User: The target is a DUF1493 family protein from Pseudomonas, possibly a single domain of it: MILASSLPDTELMKQLIELLDDEIGLPEHKSVGLHTAINLDLGCDGKDASELMEALEERFILDLVDFDPYRYFEPEGFDVFAKRRTKVRSRKVALTIGMLYQAIRQKHWNTAELERLVEKRV

The starting binder is a nanobody: QVQLQESGGGLVQPGGSLRLSCAASGDTIGNYINGWYRQAPGHQRELVAVKTVGNTEFYTESVKGRFTISRDNARKMVYLQMNSLKPEDTAVYYCNAAPRLRSRYDTNRDEYWGQGTQVTVSS

Backbone model:
């Protein structure tokens, strides 16, 4: 039995893209890249976002202790943390495919580190 | 089991176009993630494009806007349309088919690779 997280980097990317397509349900012909934001560009939010993060954690054994879903998604899909629906005023930060890929490679989420990668030109 | 055979490579001038074809035999390719990879001499093989089971496309940044992956499940064909070719696109191009992972312990690694087709972009 071999863990999915031991796959080569090029295989991890393919499996990540397939999982994103399966969970987000984009039936139209869509083109994505490392800078594509799943929340802001692809509209992933709510329950779909909650299910996506669970799938990522399960599939790739991703440590999400530092992950704050309210930074990226509307609270509705994360009911345990969204008990009250007060005015939501903050802009959501872009959650890119590149951030997800890097988190999977390092096996843990680190918000400051991953968001710095989005700010760099690569 | 799936066997893959690439064709359509060749010598082309900068700015030209090529269409790579990948013929699959055996199982249907509609249940596989398809990819195109390339490897230049002295470099590691790199991912160029992905076509998911659900038809979502991913492109590496250096080819985005110039290359298009497509798939014809009925004919068991995968294609890579390559436009505005540059000398740095020179490489052996490989097509790939891989199954979707189902869980953290699903390690089915029956990836299938073609033998590659040479693309040379030179004046």
């Amino acid at each position: 039995m071999i863990l999915a997280s031991s796959l080569p980097d090029t295989e991890l990317m393919k499996q990540l893209i397939e999982l994103l397509d399966d969970e987000i349900g984009l039936p139209e012909h869509k083109s994505v890249g490392l800078h594509t934001a799943i929340n802001l560009d692809l509209g992933c939010d709510g329950k779909d976002a909650s299910e996506l993060m669970e799938a990522l954690e399960e599939r790739f054994i991703l440590d999400l202790v530092d992950f704050d879903p309210y930074r990226y998604f509307e609270p509705e899909g994360f009911d345990v943390f969204a008990k009250r629906r007060t005015k939501v005023r903050s802009r959501k930060v872009a959650l890119t495919i590149g951030m997800l890929y890097q988190a999977i490679r390092q096996k843990h989420w680190n918000t400051a580190e991953l968001e710095r990668l989005v700010e760099k030109r690569v | 089991q799936v066997q893959l055979q690439e064709s359509g490579g060749g010598l082309v001038q900068p700015g030209g176009s090529l269409r790579l074809s990948c013929a699959a035999s055996g199982d249907t390719i509609g249940n596989y993630i398809n990819g195109w990879y390339r490897q230049a001499p002295g470099h590691q093989r790199e991912l160029v494009a992905v076509k998911t089971v659900g038809n979502t496309e991913f492109y590496t940044e250096s080819v985005k806007g110039r290359f298009t992956i497509s798939r014809d499940n009925a004919r068991k064909m995968v294609y890579l349309q390559m436009n505005s070719l540059k000398p740095e696109d020179t490489a052996v191009y490989y097509c790939n088919a891989a199954p979707r992972l189902r869980s953290r312990y699903d390690t089915n690694r029956d990836e299938y690779w073609g033998q590659g087709t040479q693309v040379t972009v030179s004046s």

Where do the two meet?

Reply: Every structure and binding outcome here is a prediction from a modeled interface, with nothing measured. Numbering runs sequentially along each chain, without an antibody scheme.

The site centers on the target helix from T10 to D22 and the following loop. In the binder's CDR2, T52 and T56 hydrogen-bond to target D21, F58 lies between helix and loop, and E57 and Y59 pair with the loop's backbone. CDR3 forms salt bridges to target K14, E18 and D22 and reaches target E58 and R59.

User: What does the first step do, with F58D in CDR2 and A98W in CDR3?

Reply: Predicted binding is far weaker, and no reliable pose emerges. Binder F58 rests against target M13, I17, V32, G33 and L34, while A98 only grazes target K14. A carboxylate probably suits that hydrophobic patch poorly, though the bulky tryptophan could also contribute. The starting design remains the running best.

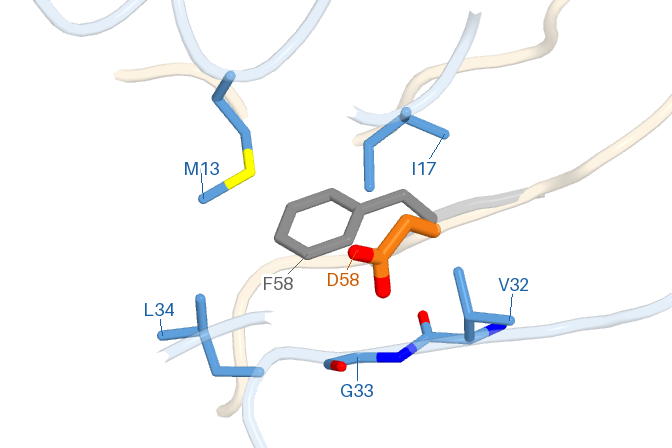
F58D laid onto the earlier pose near target M13, I17, V32 and L34, with the old side chain gray, the new one orange and target residues blue. Each close-up shows one of several predicted models, with close polar atoms joined by dashes; the discussion ignores those that don't recur across predictions.

User: How about I33T in CDR1 with L101S in CDR3?

Reply: This variant is predicted to bind far worse and cannot be placed with confidence. Originally, binder I33 leans on target E18, and L101 touches target Q15 while its backbone bonds to Q15 and R59. Both substitutions put a small polar group in place of a hydrophobic one, so lost packing is a plausible cause.

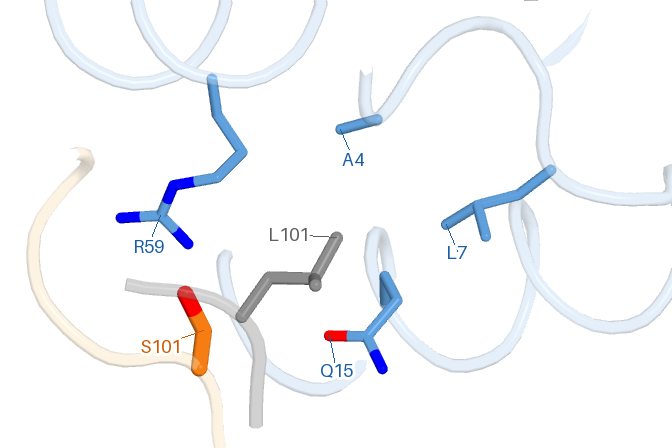
L101S laid onto the earlier pose, with target A4, L7, Q15 and R59.

User: And E57I in CDR2 with Y105P in CDR3?

Reply: The pair is far inferior by the score, with no dependable pose. Binder E57 pairs with the backbone of target K30 and V32 and touches S31, while Y105 contacts target M1. Proline removes an aromatic ring and may distort CDR3, but this step cannot separate the substitutions.

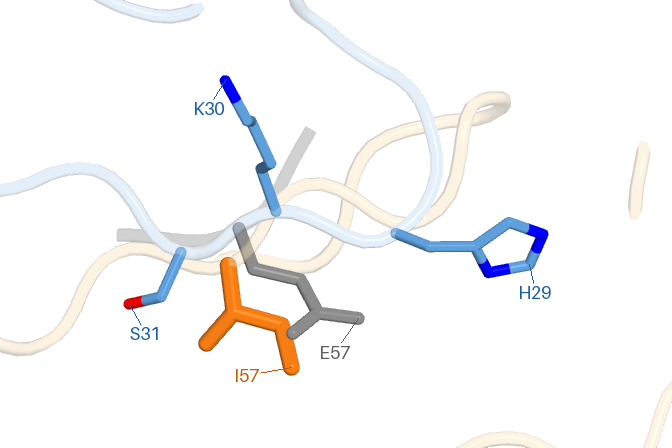
E57I beside target H29, K30 and S31.

User: What happens with N55G in CDR2 and S103G in CDR3?

Reply: Predicted binding is stronger, and this becomes the running best. Neither original residue does more than brush the target. Binder G55 now skims target H29, and the G103 backbone hydrogen-bonds to target R59. Nearby, L101 gains packing against target E18, and R104 gains a salt bridge to target E23 and contact with A55. Glycine permits backbone angles that other residues resist, which may let either loop settle more comfortably.

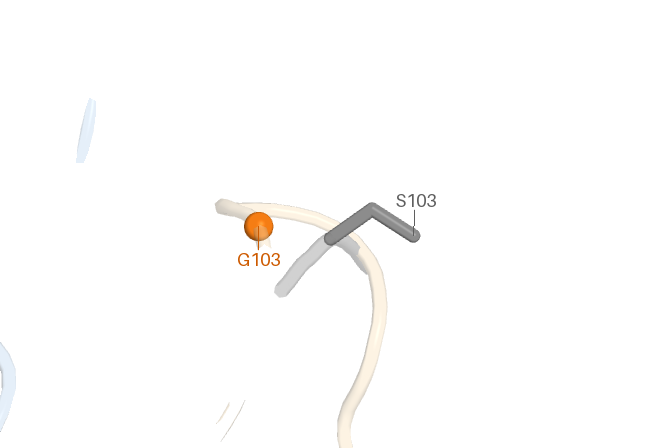
S103G, with the old binder laid onto the new pose and no target residue close enough to draw.

User: What about P99Y and R109L, both in CDR3?

Reply: The design is predicted to bind worse, so neither is kept. In the running best, P99 has no steady contact, and R109 forms salt bridges with target E11 and E18. Leucine trades those for packing against target I2 and L7, while Y99 makes a backbone bond to target Q15. Binder L101 also lets go of target E18, and G103 loses its bond to target R59. The new contacts apparently do not repay those losses.

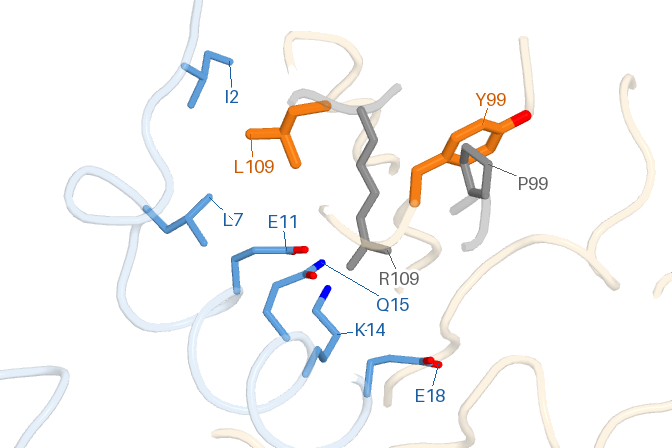
R109L and P99Y among target I2, L7, E11, Q15 and E18.

User: How do G103E and R109K fare?

Reply: Predicted binding is far weaker. The pose shifts, and neither new residue holds a steady contact. Gone are the bridges from binder 109, the bond from 103 to target R59, the R104 bridge to target E23 and the Y59 pairing with target V32. Lysine keeps the charge but lacks arginine's broad bonding group, and glutamate may restrict the loop. Either could be responsible.

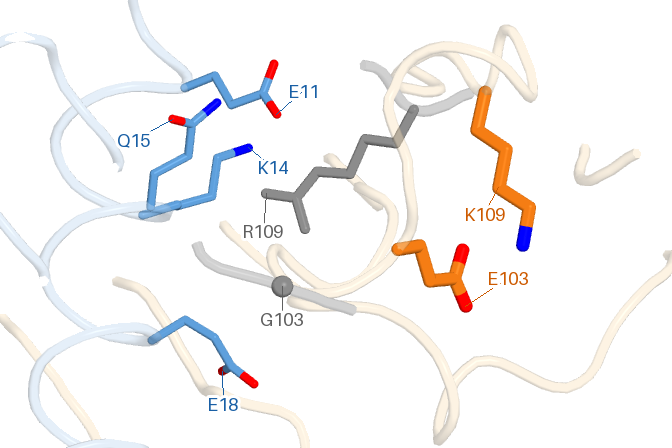
R109K and G103E, with target E11, K14, Q15 and E18.

User: What does R104W do alone in CDR3?

Reply: By the score, it is far inferior to the running best. Binder R104 bridges to target E23 and E58, touches A55 and makes a backbone bond to R59. Tryptophan merely grazes target R59. Binder L101 and Y105 lose contacts too, although T52 and R100 gain some with target E18. This acidic patch seems to suit a flexible positive side chain much more than a large neutral ring.

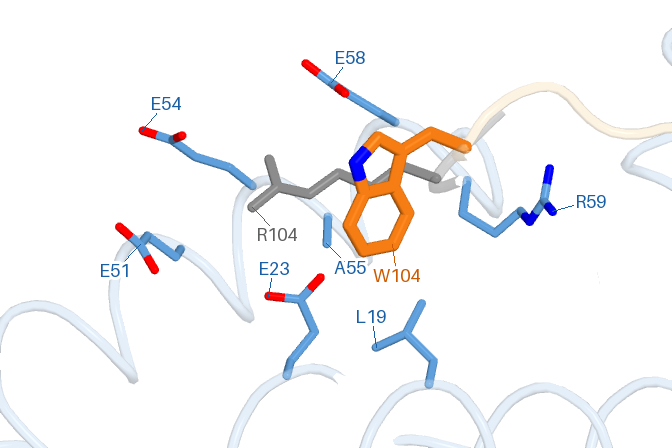
R104W near target E23, A55, E58 and R59.

User: What comes of I33L together with E57I?

Reply: This design is predicted to bind better, and both substitutions carry forward. Binder L33 touches target K14 and E18, as isoleucine does. I57 keeps the contact with target S31 and the backbone pairing with V32, and adds pairing with K30, while binder Y59 loses its bond to V32. Isoleucine's preference for extended backbones may help, but neither substitution can take sole credit. Since E57I is tolerated here, Y105P looks the likelier problem in the earlier pair.

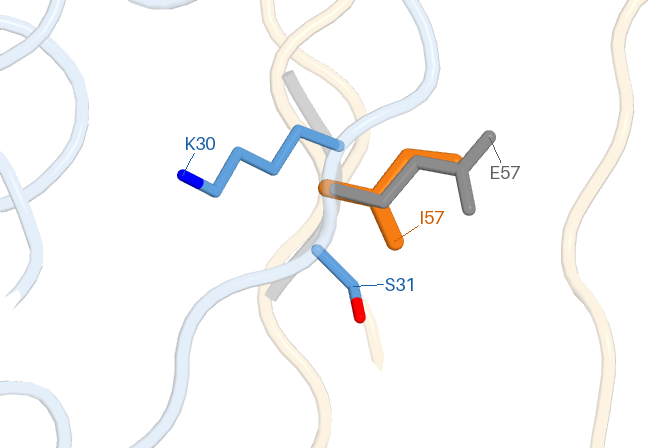
E57I alongside target K30 and S31.

User: And E111Q, toward the end of CDR3?

Reply: Predicted binding is essentially unchanged, so the running best keeps E111. That glutamate bridges to target K14 but sits near the like charge of target E11. Glutamine hydrogen-bonds to both, and binder Y59 regains its pairing with target V32. Giving up an attraction and relieving a repulsion may roughly cancel.

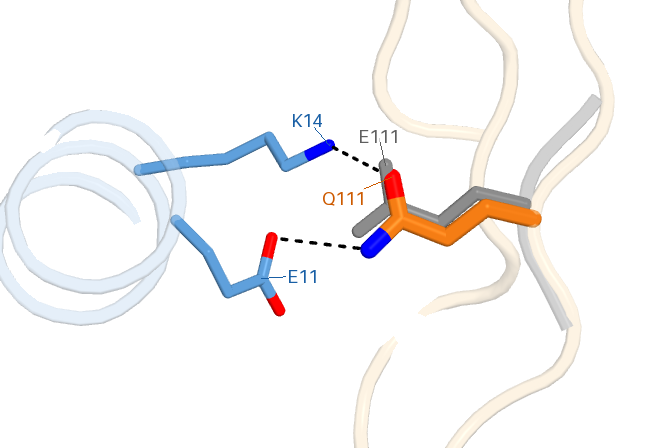
E111Q with target E11 and K14.

User: What if CDR3 takes R100K and E111Y?

Reply: The result is far inferior by the score. Binder K100 preserves the salt bridge to target D22. Y111 touches and hydrogen-bonds to target E11 but gives up the bridge to K14, and binder T52 loses packing against target D21. Unlike glutamine, tyrosine offers target K14 no replacement bond, which may matter, although R100K cannot be cleared.

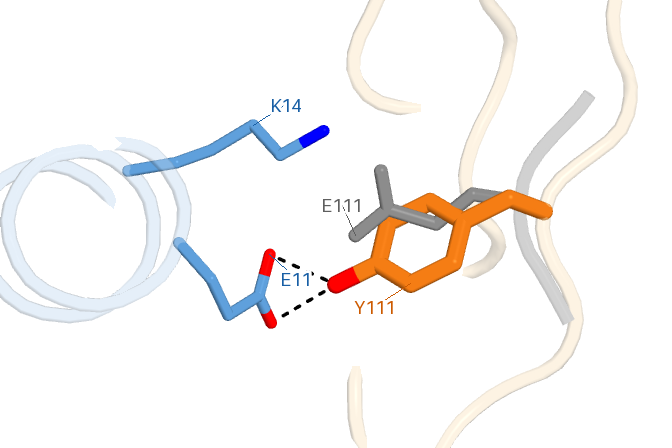
E111Y with target E11 and K14.

User: How does the design respond to R104Y and R109Y?

Reply: Its predicted binding is weaker. The binder's arginines bridge to target E23 and E58, and to E11 and E18, respectively. Y104 instead lies against target L3 and I61 and pairs with the A4 backbone, while Y109 touches target I2 and L7 and hydrogen-bonds to E11. Binder T52 and V53 pick up target E18 as L101 releases it. Aromatic packing seems an incomplete replacement for the charge pairs.

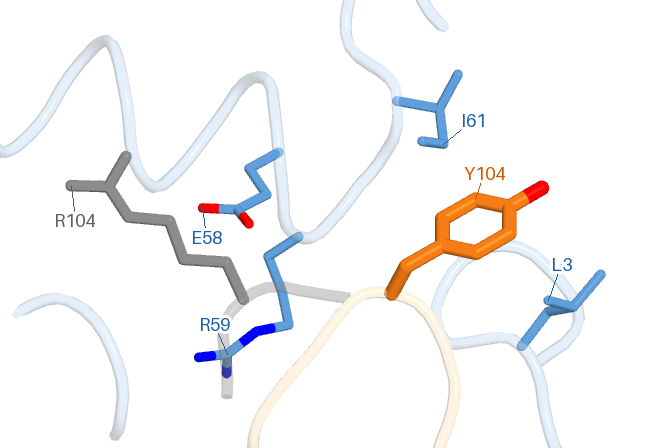
R104Y with target L3, E58, R59 and I61, the old binder laid onto the new pose.

User: Back in CDR2, what about T56S and I57V?

Reply: They are predicted to bind worse than the running best. Binder S56 keeps the hydrogen bond to target D21 and the contact with L26, and adds a bond to the L26 backbone, but loses threonine's packing against D21. V57 retains pairing with target V32 while losing K30 and S31. Each side chain is a carbon smaller, which probably loosens the fit.

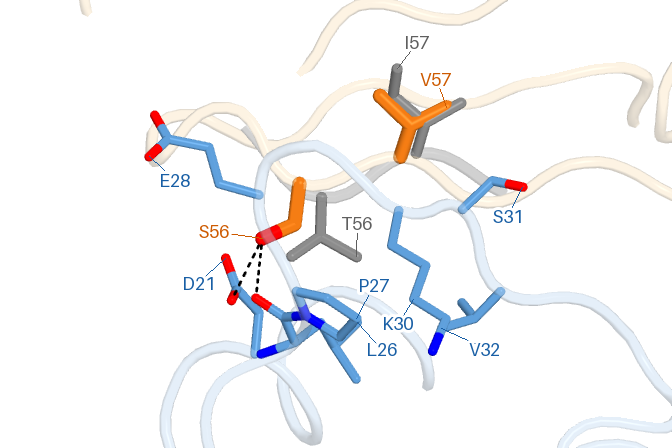
T56S and I57V near target D21, L26, K30, S31 and V32.

User: What follows from F58L with N108I in CDR3?

Reply: Predicted binding is far weaker, and the pose is uncertain. Binder N108 has no stable contact to lose, so suspicion falls on position 58. Leucine is hydrophobic but may not cover target M13, I17 and V32 as the flat ring does. An effect of N108I on loop shape remains possible.

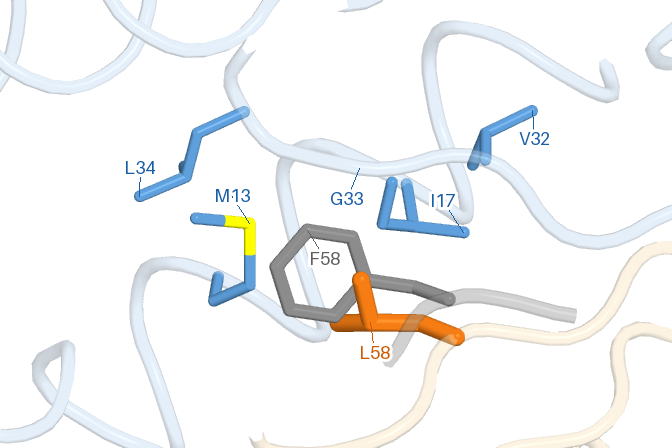
F58L with target M13, I17, V32, G33 and L34.

User: And F58W with R100G?

Reply: This pair is also predicted to bind far worse, again without a trustworthy pose. Tryptophan may be too large for the space binder F58 occupies, while glycine removes the side chain that bridges to target D22. Their separate costs are unknown.

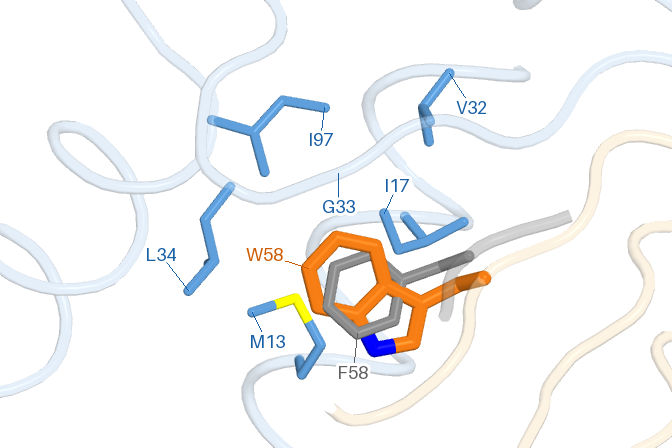
F58W with target M13, I17, V32, L34 and I97.

User: What do L101I and E111T do in CDR3?

Reply: They leave the design far inferior by the score. Binder L101 contacts target Q15 and E18, whereas isoleucine contacts Q15 and R59. T111 only brushes target E11, with no bridge to K14. Binder Y37 and Y105 gain contacts, but R104 loses its links to target E23, A55 and R59. Both new side chains branch close to the backbone, which may reshape CDR3.

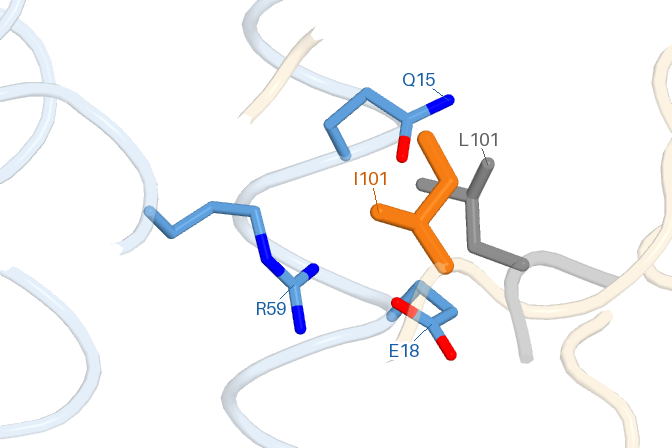
L101I beside target Q15, E18 and R59.

User: What about T52W alone in CDR2?

Reply: Predicted binding becomes far weaker, with no convincing placement. Binder T52 sits against target I17 and D21 and hydrogen-bonds to the latter. Tryptophan removes the hydroxyl and probably cannot fit so close to the helix.

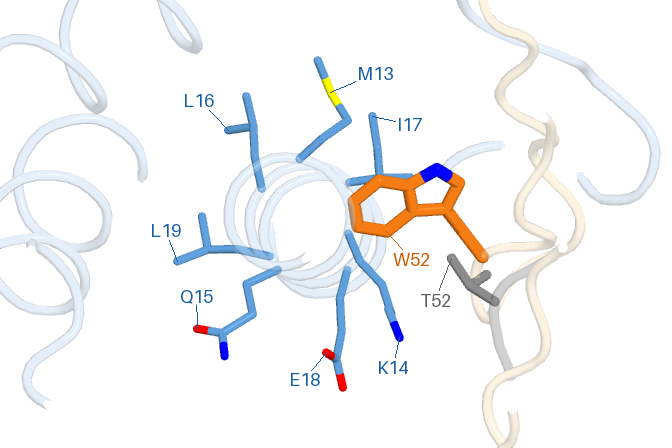
T52W laid onto the earlier pose, with target M13 through L19.

User: And T56L alone, in the same loop?

Reply: It is superior by the score and becomes the running best. Binder T56 hydrogen-bonds to target D21 and touches D21 and L26. Leucine gives up the bond but nestles among target I17, L20, D21, L26, K30 and V32, apparently filling a largely hydrophobic hollow between helix and loop. Binder I57 gains contact with target H29, and Y59 pairs with target V32 again. The gain comes despite G103 losing its bond to target R59 and R104 losing target E23 and A55.

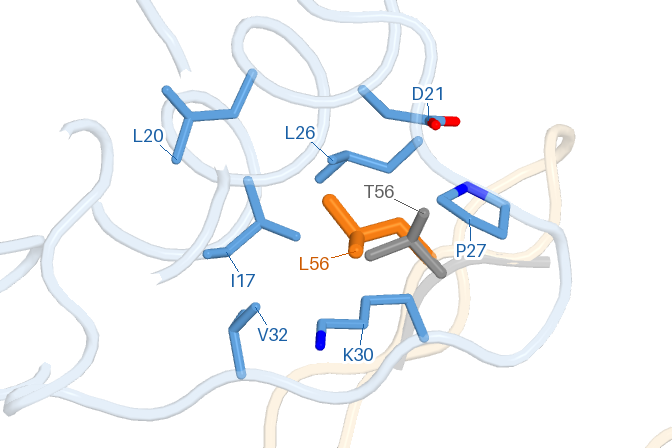
T56L among target I17, L20, D21, L26, K30 and V32.

User: What does P99D do in CDR3?

Reply: Predicted binding stays about level, so P99 remains. Neither residue contacts the target steadily. Binder G103 regains its bond to target R59 and R104 recovers target E23 and A55, while G54 loses a backbone bond to target D21 and R104 loses packing against target E58. These indirect changes may offset each other.

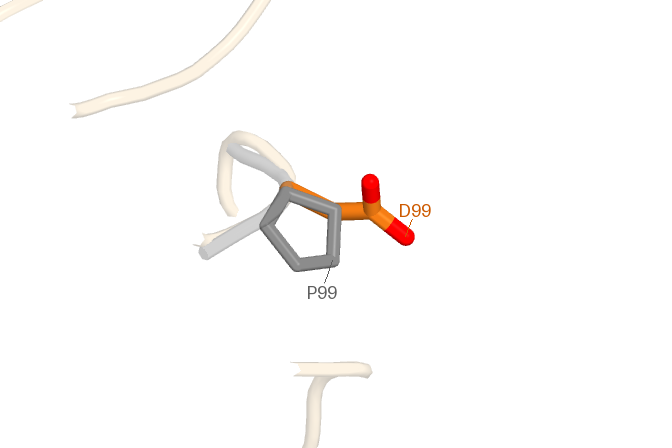
P99D, with no target residue close enough to draw.

User: Which design is best overall?

Reply: The one carrying I33L, N55G, T56L, E57I and S103G, predicted to bind far better than the start, with a confidently modeled interface: QVQLQESGGGLVQPGGSLRLSCAASGDTIGNYLNGWYRQAPGHQRELVAVKTVGGLIFYTESVKGRFTISRDNARKMVYLQMNSLKPEDTAVYYCNAAPRLRGRYDTNRDEYWGQGTQVTVSS

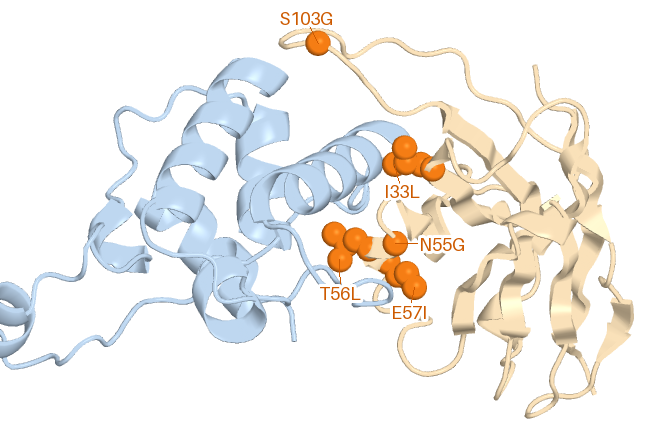
The whole final complex, target pale blue and binder pale orange, with side chains that differ from the start as orange spheres.

User: What does this target want from a binder?

Reply: The predictions favor a closely fitted CDR2: a small hydrogen-bonding threonine at 52 for target D21, leucine at 56 in the hydrophobic hollow, isoleucine at 57 along the target loop, and phenylalanine at 58 against target M13, I17 and V32. Glycines at binder 55 and 103 and leucine at 33 are favored too, although their evidence, like that for 57 and 58, comes from paired substitutions.

In CDR3, they favor arginines at 100, 104 and 109 facing the target's acidic residues, leucine at 101 against target Q15 and E18, and glutamate or glutamine at 111 to engage target K14. They argue most directly against tryptophan at binder 52 or 104, and more tentatively against replacing F58, shrinking 56 and 57, putting proline at 105, or trading CDR3's salt bridges for hydrophobic contact.